Lecture notes: mutations at the interface of a minibinder

The target is a TlpA family protein disulfide reductase from Chitinophaga.

Target sequence: MNAFVMIWSFWMAAAVTRVSPAELESRLNRTDSPVVVNLWATWCAPCVEELPYFEKAAKKYPGVKFIYLSLDLDDAYPHQINAFIQKLGLTGEVWWMEESNANKYASIIDAQWKGSLPATLFIHPGKKYRKFVQGAMDEGAVMREVEWLVKNKSY

Starting binder, the first working design: MSLKERLKELLERLRRLMEKDDNEFYRRFFRAMYRIVDENDDPDDWFFYLASAFGNYGDDDGDVFQFFNFDDLDEETREVVKEVVRVLYALKKQ

This is the structural model for those sequences.
Amino acid sequence: MNAFVMIWSFWMAAAVTRVSPAELESRLNRTDSPVVVNLWATWCAPCVEELPYFEKAAKKYPGVKFIYLSLDLDDAYPHQINAFIQKLGLTGEVWWMEESNANKYASIIDAQWKGSLPATLFIHPGKKYRKFVQGAMDEGAVMREVEWLVKNKSY
Amino acid sequence: MSLKERLKELLERLRRLMEKDDNEFYRRFFRAMYRIVDENDDPDDWFFYLASAFGNYGDDDGDVFQFFNFDDLDEETREVVKEVVRVLYALKKQ
């Protein structure tokens, strides 16, 4: 493969990843690192407004895996979601949930969650830590939760 | 008219009322809500999406304001939002 093709292939690497409920569960269960799962959609203004705060935290805590799980309907996948990734400069992993009915996968996220957006799940498998936050978060709240996620001791 | 069809009518009316607004998120929001209702036959499959989005209507608390600012809406649009909430609570009592 010539250098020009390799450069284009590198640029064309998928930004958004399609996931099923089963794949979501499997990927979250296999992780050994601290994880932040932010639930969002391109039609959710408060979701989009808070994403820069999560990106700032991602840069400060590179040992934490940031996953932006889009709940958009299929007409936004992949092109509109990718456009938002580019506009917002997202560096974390962006996944698209192919199942449009949150009731069918909500228990993977949190038993009390009814599909409201925005929402964020904080998991540290090594510390048996799991916290689910519903509603928009300001920058201070995001930083405090990620700091707690990293520094919290399991007892 | 079924409650599902009434809800779809109200969501489409909101989308049209909000077209004069330069806020792309409102347009995307109401279109997405319409599709969720239209593409799901069982009210249990879509009720929780819309109830979460529209919240406790009538108290002016934060649930209605998650996806739009209720105070920024004109009177006609506010009345349609109130009717969406009434339909959602009617569905909940089933």

The structures and the binding outcomes below are all computed estimates, and only experiments could confirm them.

1. The first candidate carries A32F/S52A/F67E. In the working design, A32 on the binder's helix 2 rests against W43 of the target, S52 on helix 3 touches target S116, and F67, in a loop, covers target C44, P46 and L117. Annotation for A32F/S52A/F67E: probably a neutral change. The working design stays as it was. In the model, F32 keeps W43 and reaches target L73 as well, but A52 has no lasting contact and E67 keeps only P46. The binder's M33 and I36 also lose their contacts with W43 and L73. One plausible reading is that the larger aromatic surface at 32 is offset by what is lost at 67, where a charge replaces a ring.

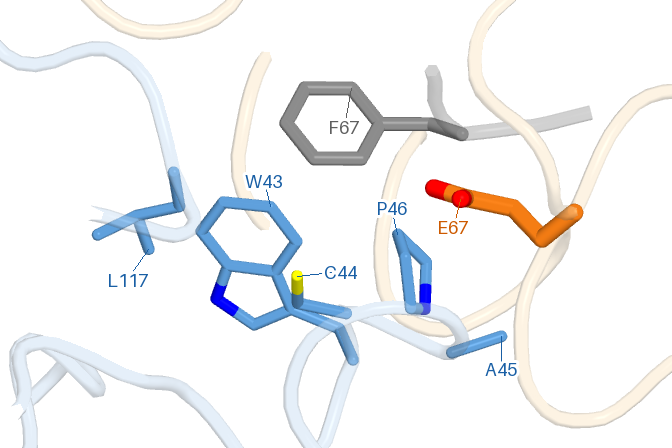
Close-up of F67E, with the old side chain in gray, the new one in orange, and target residues W43, C44, A45, P46 and L117 in blue. In every panel, a dashed line is a polar contact in that particular model; a bond that most other predictions lack is treated as absent in the text.

2. The next candidate has a single mutation, S52N, in the starting binder. S52 sits on helix 3 and makes a small contact with target S116. If I had to sum up S52N in a word, it'd be neutral, as far as the prediction goes, and it is not carried forward. N52 still touches S116, and its side chain adds a hydrogen bond to the backbone of target L117. The contacts don't show why that extra bond brings no predicted gain.

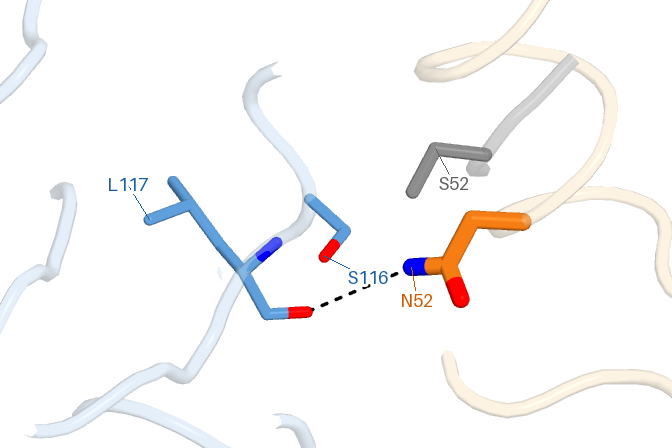
Close-up of S52N beside target residues S116 and L117.

3. This candidate combines F29W/R35N/D45Y. On helix 2, F29 packs against target W43, while R35 lies on target L73 and forms salt bridges with target D74 and D75. On helix 3, the side chain of D45 hydrogen-bonds to target N101. Shown here is the binder carrying F29W/R35N/D45Y, which is predicted to underperform the working design by a wide margin, so all three are dropped. The model finds no reliable placement for this candidate, so its new contacts can't be read. R35N removes a positive charge that faced two acids, which may be part of the trouble, but the three mutations can't be separated here.

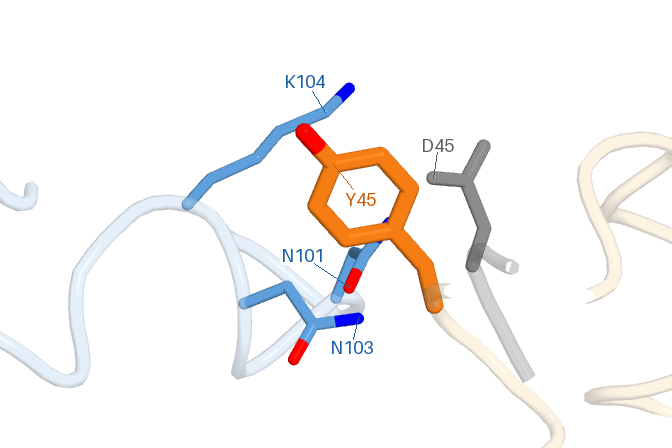
Close-up of D45Y, with the variant laid onto the earlier design's pose, near target residues N101, N103 and K104.

4. Here the candidate is A32F/D45N/S52A, again built on the starting binder. A32 touches target W43, D45 bonds to and packs against target N101, and S52 touches target S116. The A32F/D45N/S52A variant is predicted to engage the target more strongly than the working design did. It becomes the new working design, and all three mutations are carried forward. F32 spans W43 and L73, and A52 now touches target G115. The N45 side chain hydrogen-bonds to the backbone of target S100 and A102 while still packing on N101. Elsewhere, the binder's D42 gains a bond to N101 and Y49 gains one to target Y105, while M33 loses W43. An uncharged amide may suit this polar stretch better than an acid does. Candidate 1 shared A32F and S52A but also carried F67E, so the comparison doesn't give D45N sole credit.

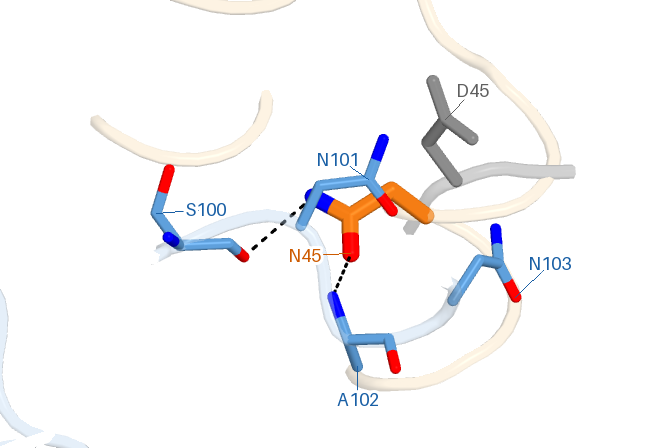
Close-up of D45N with target residues S100, N101, A102 and N103.

5. On the new working design, the candidate is D42Y/Y49H/F67H. D42, in a loop, hydrogen-bonds to target N101. Y49, on helix 3, packs on target A102 and bonds to both the backbone of S100 and the residue Y105. F67 covers target W43, C44 and P46. If D42Y/Y49H/F67H were made, binding to the target would probably be badly compromised, and the working design is kept. No dependable placement emerges, so there are no new contacts to compare. Histidine is smaller than tyrosine and more polar than phenylalanine, so it may replace either ring poorly, though the group result can't say which change matters most.

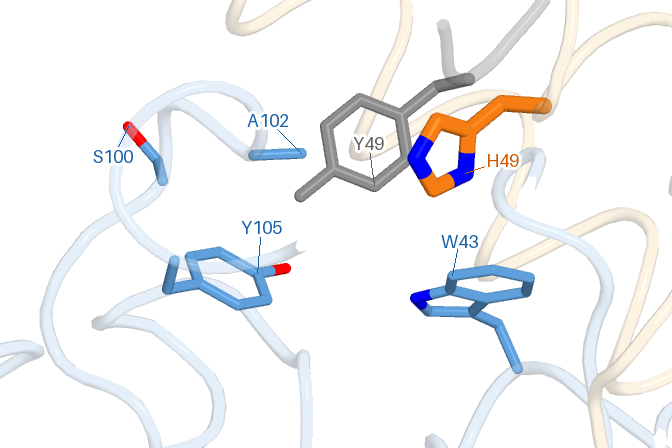
Close-up of Y49H, with the variant laid onto the earlier design's pose, near target residues W43, S100, A102 and Y105.

6. Next comes F25L/R31K/N40D. F25, on helix 2, has broad contact with target T42, W43, C44, A45 and V48. R31, on the same helix, makes only a marginal contact with target D75, as does N40, in a loop, with target S100. The binder bearing F25L/R31K/N40D is expected to stick to the target worse than the working design, and none of the three is kept. K31 gains a salt bridge with D75 and D40 a hydrogen bond to N101, but L25 retains only W43 and A45. Y49 loses its bond to Y105, and F67 loses C44. The smaller, non-aromatic leucine probably covers this patch less fully, and the new polar contacts don't appear to make up for it.

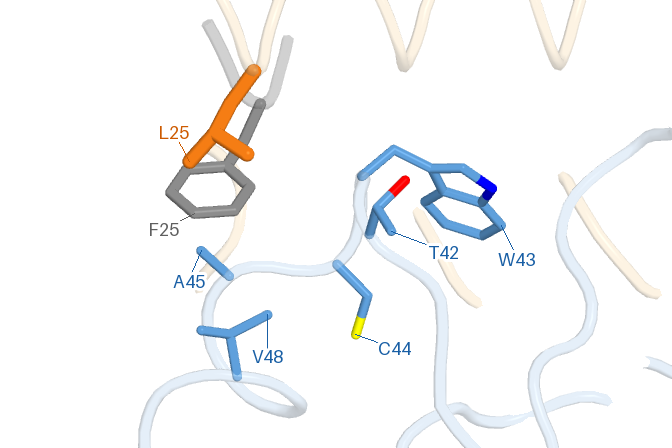
Close-up of F25L with target residues T42, W43, C44, A45 and V48.

7. The candidate is I36V/N45H/A52Q. I36, on helix 2, packs on target L73. On helix 3, N45 bonds to the backbone of target S100 and A102 and packs on N101, and A52 touches target G115. Annotation for I36V/N45H/A52Q: probably a worse binder, so the working design stands. V36 keeps L73, and Q52 gains contact with S116 and a bond to the backbone of L117. H45, however, keeps the bond to S100 but not the one to A102, and Y49 loses both A102 and Y105. The weaker hydrogen bonding around 45 and 49 is a likely contributor, though the three mutations arrive together.

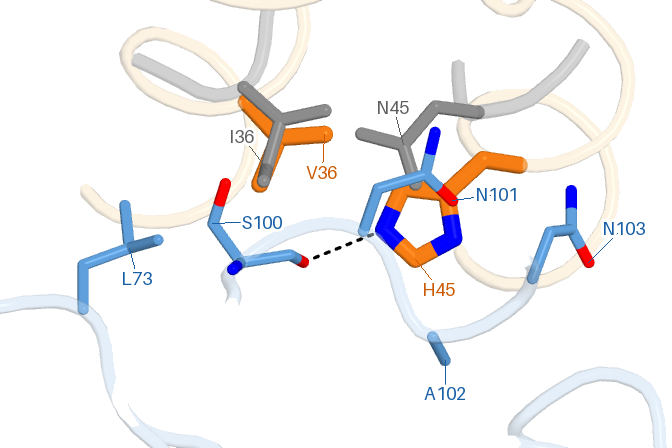
Close-up of N45H and I36V with target residues L73, S100, N101, A102 and N103.

8. D42E is tested alone. D42 hydrogen-bonds to target N101 from its loop. If I had to sum up D42E in a word, it'd be worse, by the model's estimate, and D42 is retained. E42 only grazes N101 and N103, and N45 loses its bond to the backbone of S100. Both side chains carry the same negative charge, so the difference probably lies in glutamate's extra length.

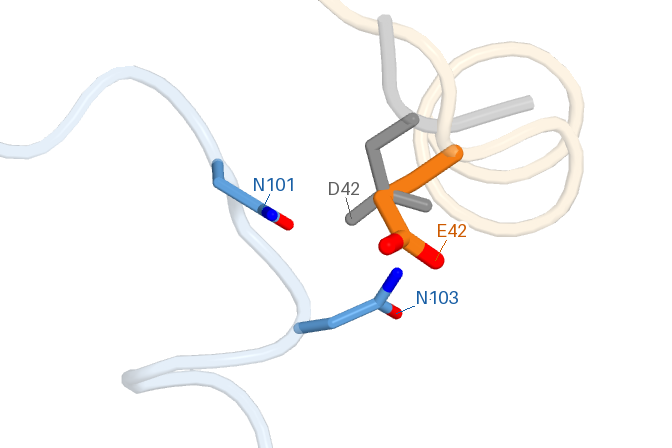
Close-up of D42E with target residues N101 and N103.

9. F25R is also a lone mutation. F25 packs across target T42, W43, C44, A45 and V48. Shown here is the binder carrying F25R, which is predicted to fall far short of the working design, so F25 stays. The R25 side chain bonds to the backbone of T42 and still touches W43 and A45, but C44 and V48 are lost. Farther away, N45 loses the backbone of S100, and Y49 loses A102 and Y105. A charged side chain is probably a poor substitute for an aromatic ring on this largely nonpolar patch.

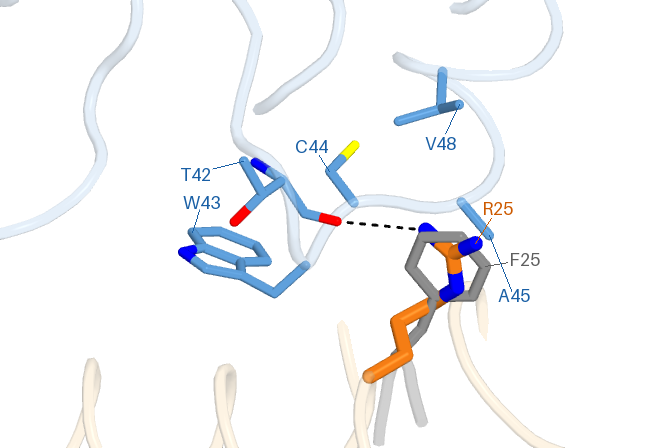
Close-up of F25R with target residues T42, W43, C44, A45 and V48.

10. Y49M changes one residue on helix 3. Y49 packs on target A102 and bonds to Y105 and to the backbone of S100. The Y49M variant is predicted to engage the target less strongly than the working design did, and it is set aside. The whole binder shifts in the model, with M49 now against W43 and G115. D42 loses N101, N45 loses the backbone of S100, and F48 loses target A106. Methionine is nonpolar and has no hydroxyl, so it can't replace tyrosine's hydrogen bonds, which may explain the drop.

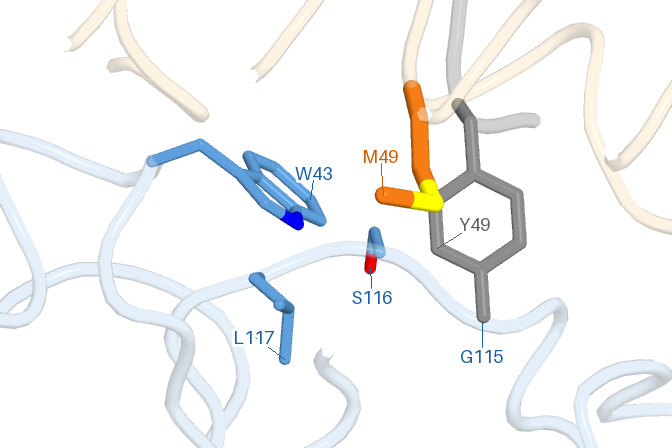
Close-up of Y49M, with the old binder laid onto the new pose, near target residues W43, G115, S116 and L117.

11. The candidate is F25I/R28K/R35E, all on helix 2. F25 covers the patch from T42 to V48, R28 packs on target W43 and F84, and R35 touches L73 and pairs with D74 and D75. If F25I/R28K/R35E were made, binding would probably be severely compromised, and the working design is unchanged. The model settles on no trustworthy arrangement. R35E puts a negative charge where a positive one faced two acids, so repulsion is a reasonable suspicion, but the other two mutations may also contribute.

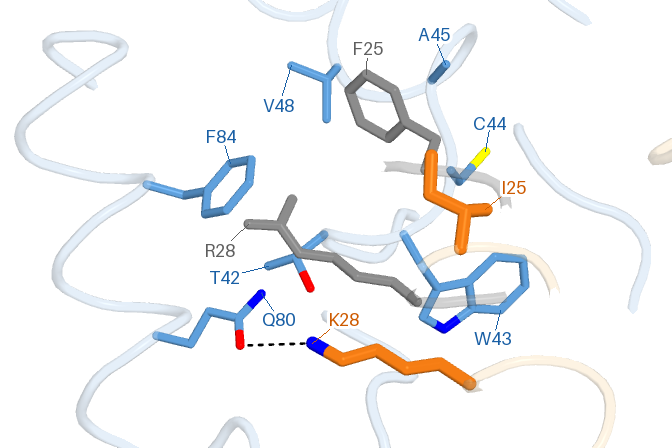
Close-up of F25I and R28K with target residues T42, W43, C44, A45, V48, Q80 and F84.

12. Three tyrosines go into helix 2 with F25Y/F32Y/R35Y. F25 covers its usual patch, F32 packs on target W43 and L73, and R35 holds L73, D74 and D75. The binder bearing F25Y/F32Y/R35Y is expected to stick to the target far worse than the working design, and it is discarded. Y25 touches A45, V48 and F84 but no longer W43. Y32 keeps W43 and bonds to D75, and Y35 keeps only L73. F67 gains L117, while D42 loses N101 and N45 loses both backbone bonds. Losing arginine's charge beside two acids probably hurts, though the shares can't be divided.

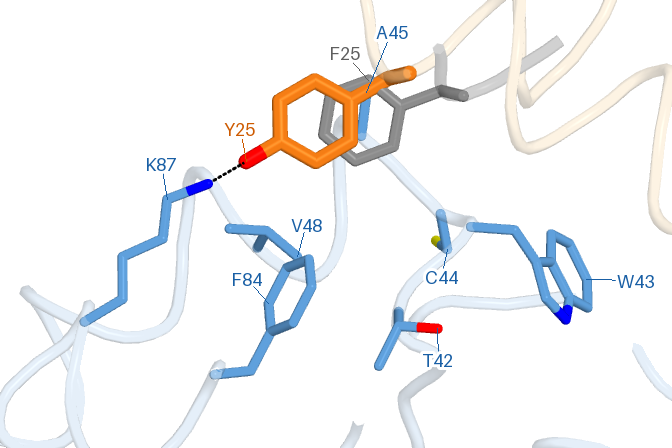
Close-up of F25Y with target residues T42, W43, C44, A45, V48, F84 and K87.

13. F29K is a single mutation on helix 2, where F29 packs on target W43. Annotation for F29K: probably a better binder. It is carried forward into a new working design. K29 still packs on W43. R28 gains Q80, Y49 gains S100 and A53 gains W43, while D42 loses N101 and F67 loses W43 and C44. Lysine's long carbon chain can rest against an aromatic residue while its charge suits water, which may be why the swap is tolerated and even favored.

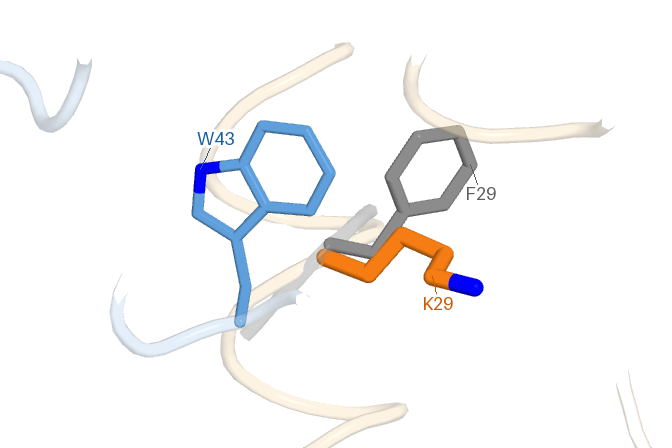
Close-up of F29K with target residue W43.

14. The candidate is D21S/A51N/F68E. D21, in a loop, has no lasting target contact. A51, on helix 3, only brushes target K114, and F68, in a loop, only brushes target P46. If I had to sum up D21S/A51N/F68E in a word, it'd be better, on the computed evidence, and all three join the working design. S21 and E68 make no steady contact, N51 still only brushes K114, and F32 loses a contact with target D72. The contacts don't explain the gain, and it can't be assigned to any one of the three.

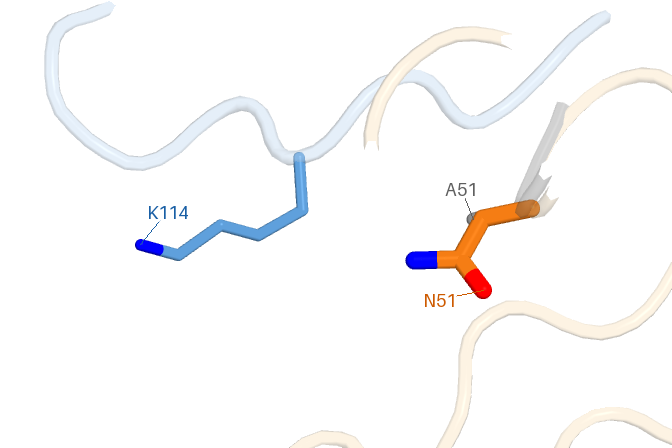
Close-up of A51N with target residue K114.

15. Y49K returns to helix 3. Y49 packs on target S100 and A102 and bonds to Y105. Shown here is the binder carrying Y49K, which is predicted to underperform the working design by a large margin, so Y49 remains. K49 keeps the bond to Y105 but loses the packing on S100 and A102, and F25 loses T42. The missing aromatic ring is the likely reason, since the hydrogen bond alone doesn't preserve the predicted binding.

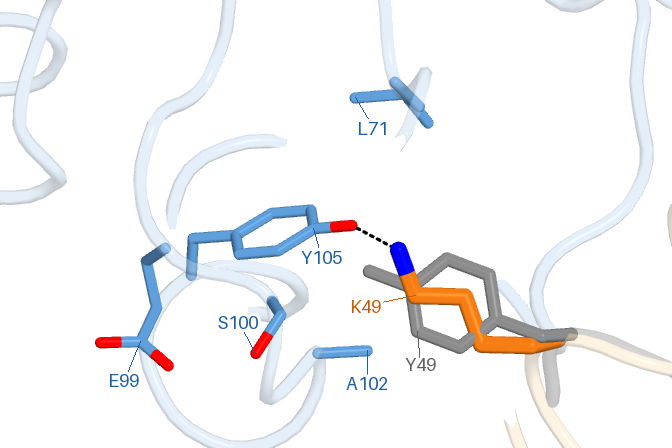
Close-up of Y49K with target residues L71, E99, S100, A102 and Y105.

The best design overall is the candidate from paragraph 14, which carries D21S/F29K/A32F/D45N/A51N/S52A/F68E relative to the starting binder and is predicted to bind far better than it.

Final sequence: MSLKERLKELLERLRRLMEKSDNEFYRRKFRFMYRIVDENDDPDNWFFYLNAAFGNYGDDDGDVFQFENFDDLDEETREVVKEVVRVLYALKKQ

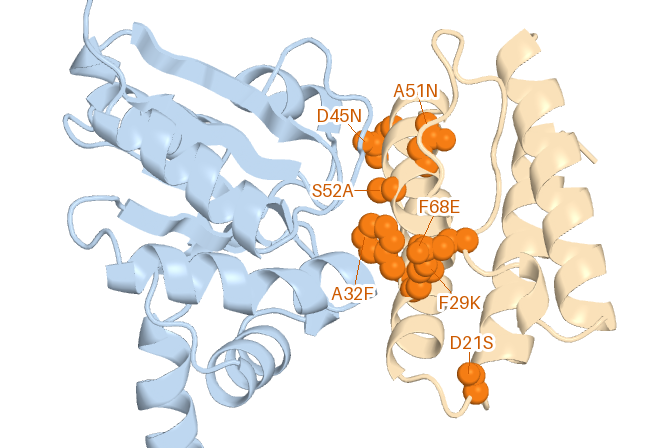
The whole final complex, with the target in pale blue, the binder in pale orange, and the side chains that differ from the start as orange spheres.

What this target wants from a binder

The predictions favor a nonpolar, aromatic face on helix 2. Position 25 should stay phenylalanine, to cover target T42 through V48: arginine alone is far worse, and leucine, isoleucine and tyrosine each appear only in losing groups. Phenylalanine at 32, across W43 and L73, belongs to a winning group, but its own share is unproven. At 29, also against W43, lysine beats phenylalanine in a direct test, so not every contact with that tryptophan needs a ring.

Position 35 calls for a positive charge facing target D74 and D75. Asparagine, glutamate and tyrosine all occur in far worse groups, which fits that reading without isolating it.

On helix 3, position 49 needs tyrosine, which combines a ring with a hydroxyl. Methionine and lysine both fail when tested alone, and histidine fails in a group. Position 45 favors asparagine, a small neutral amide that can bond to the target's backbone at S100 and A102, though its gain came alongside other mutations. In the loop before helix 3, aspartate at 42 is preferred to the longer glutamate.

Position 52 is more forgiving: serine and asparagine come out alike, and alanine sits in the best design. F48 has broad contacts with the target in the final model but was never varied, so its importance remains an open question.

What to avoid, then, is charge at 25, loss or reversal of charge at 35, and loss of the tyrosine at 49. An added hydrogen bond is no guarantee either, since several candidates gained one without any predicted improvement.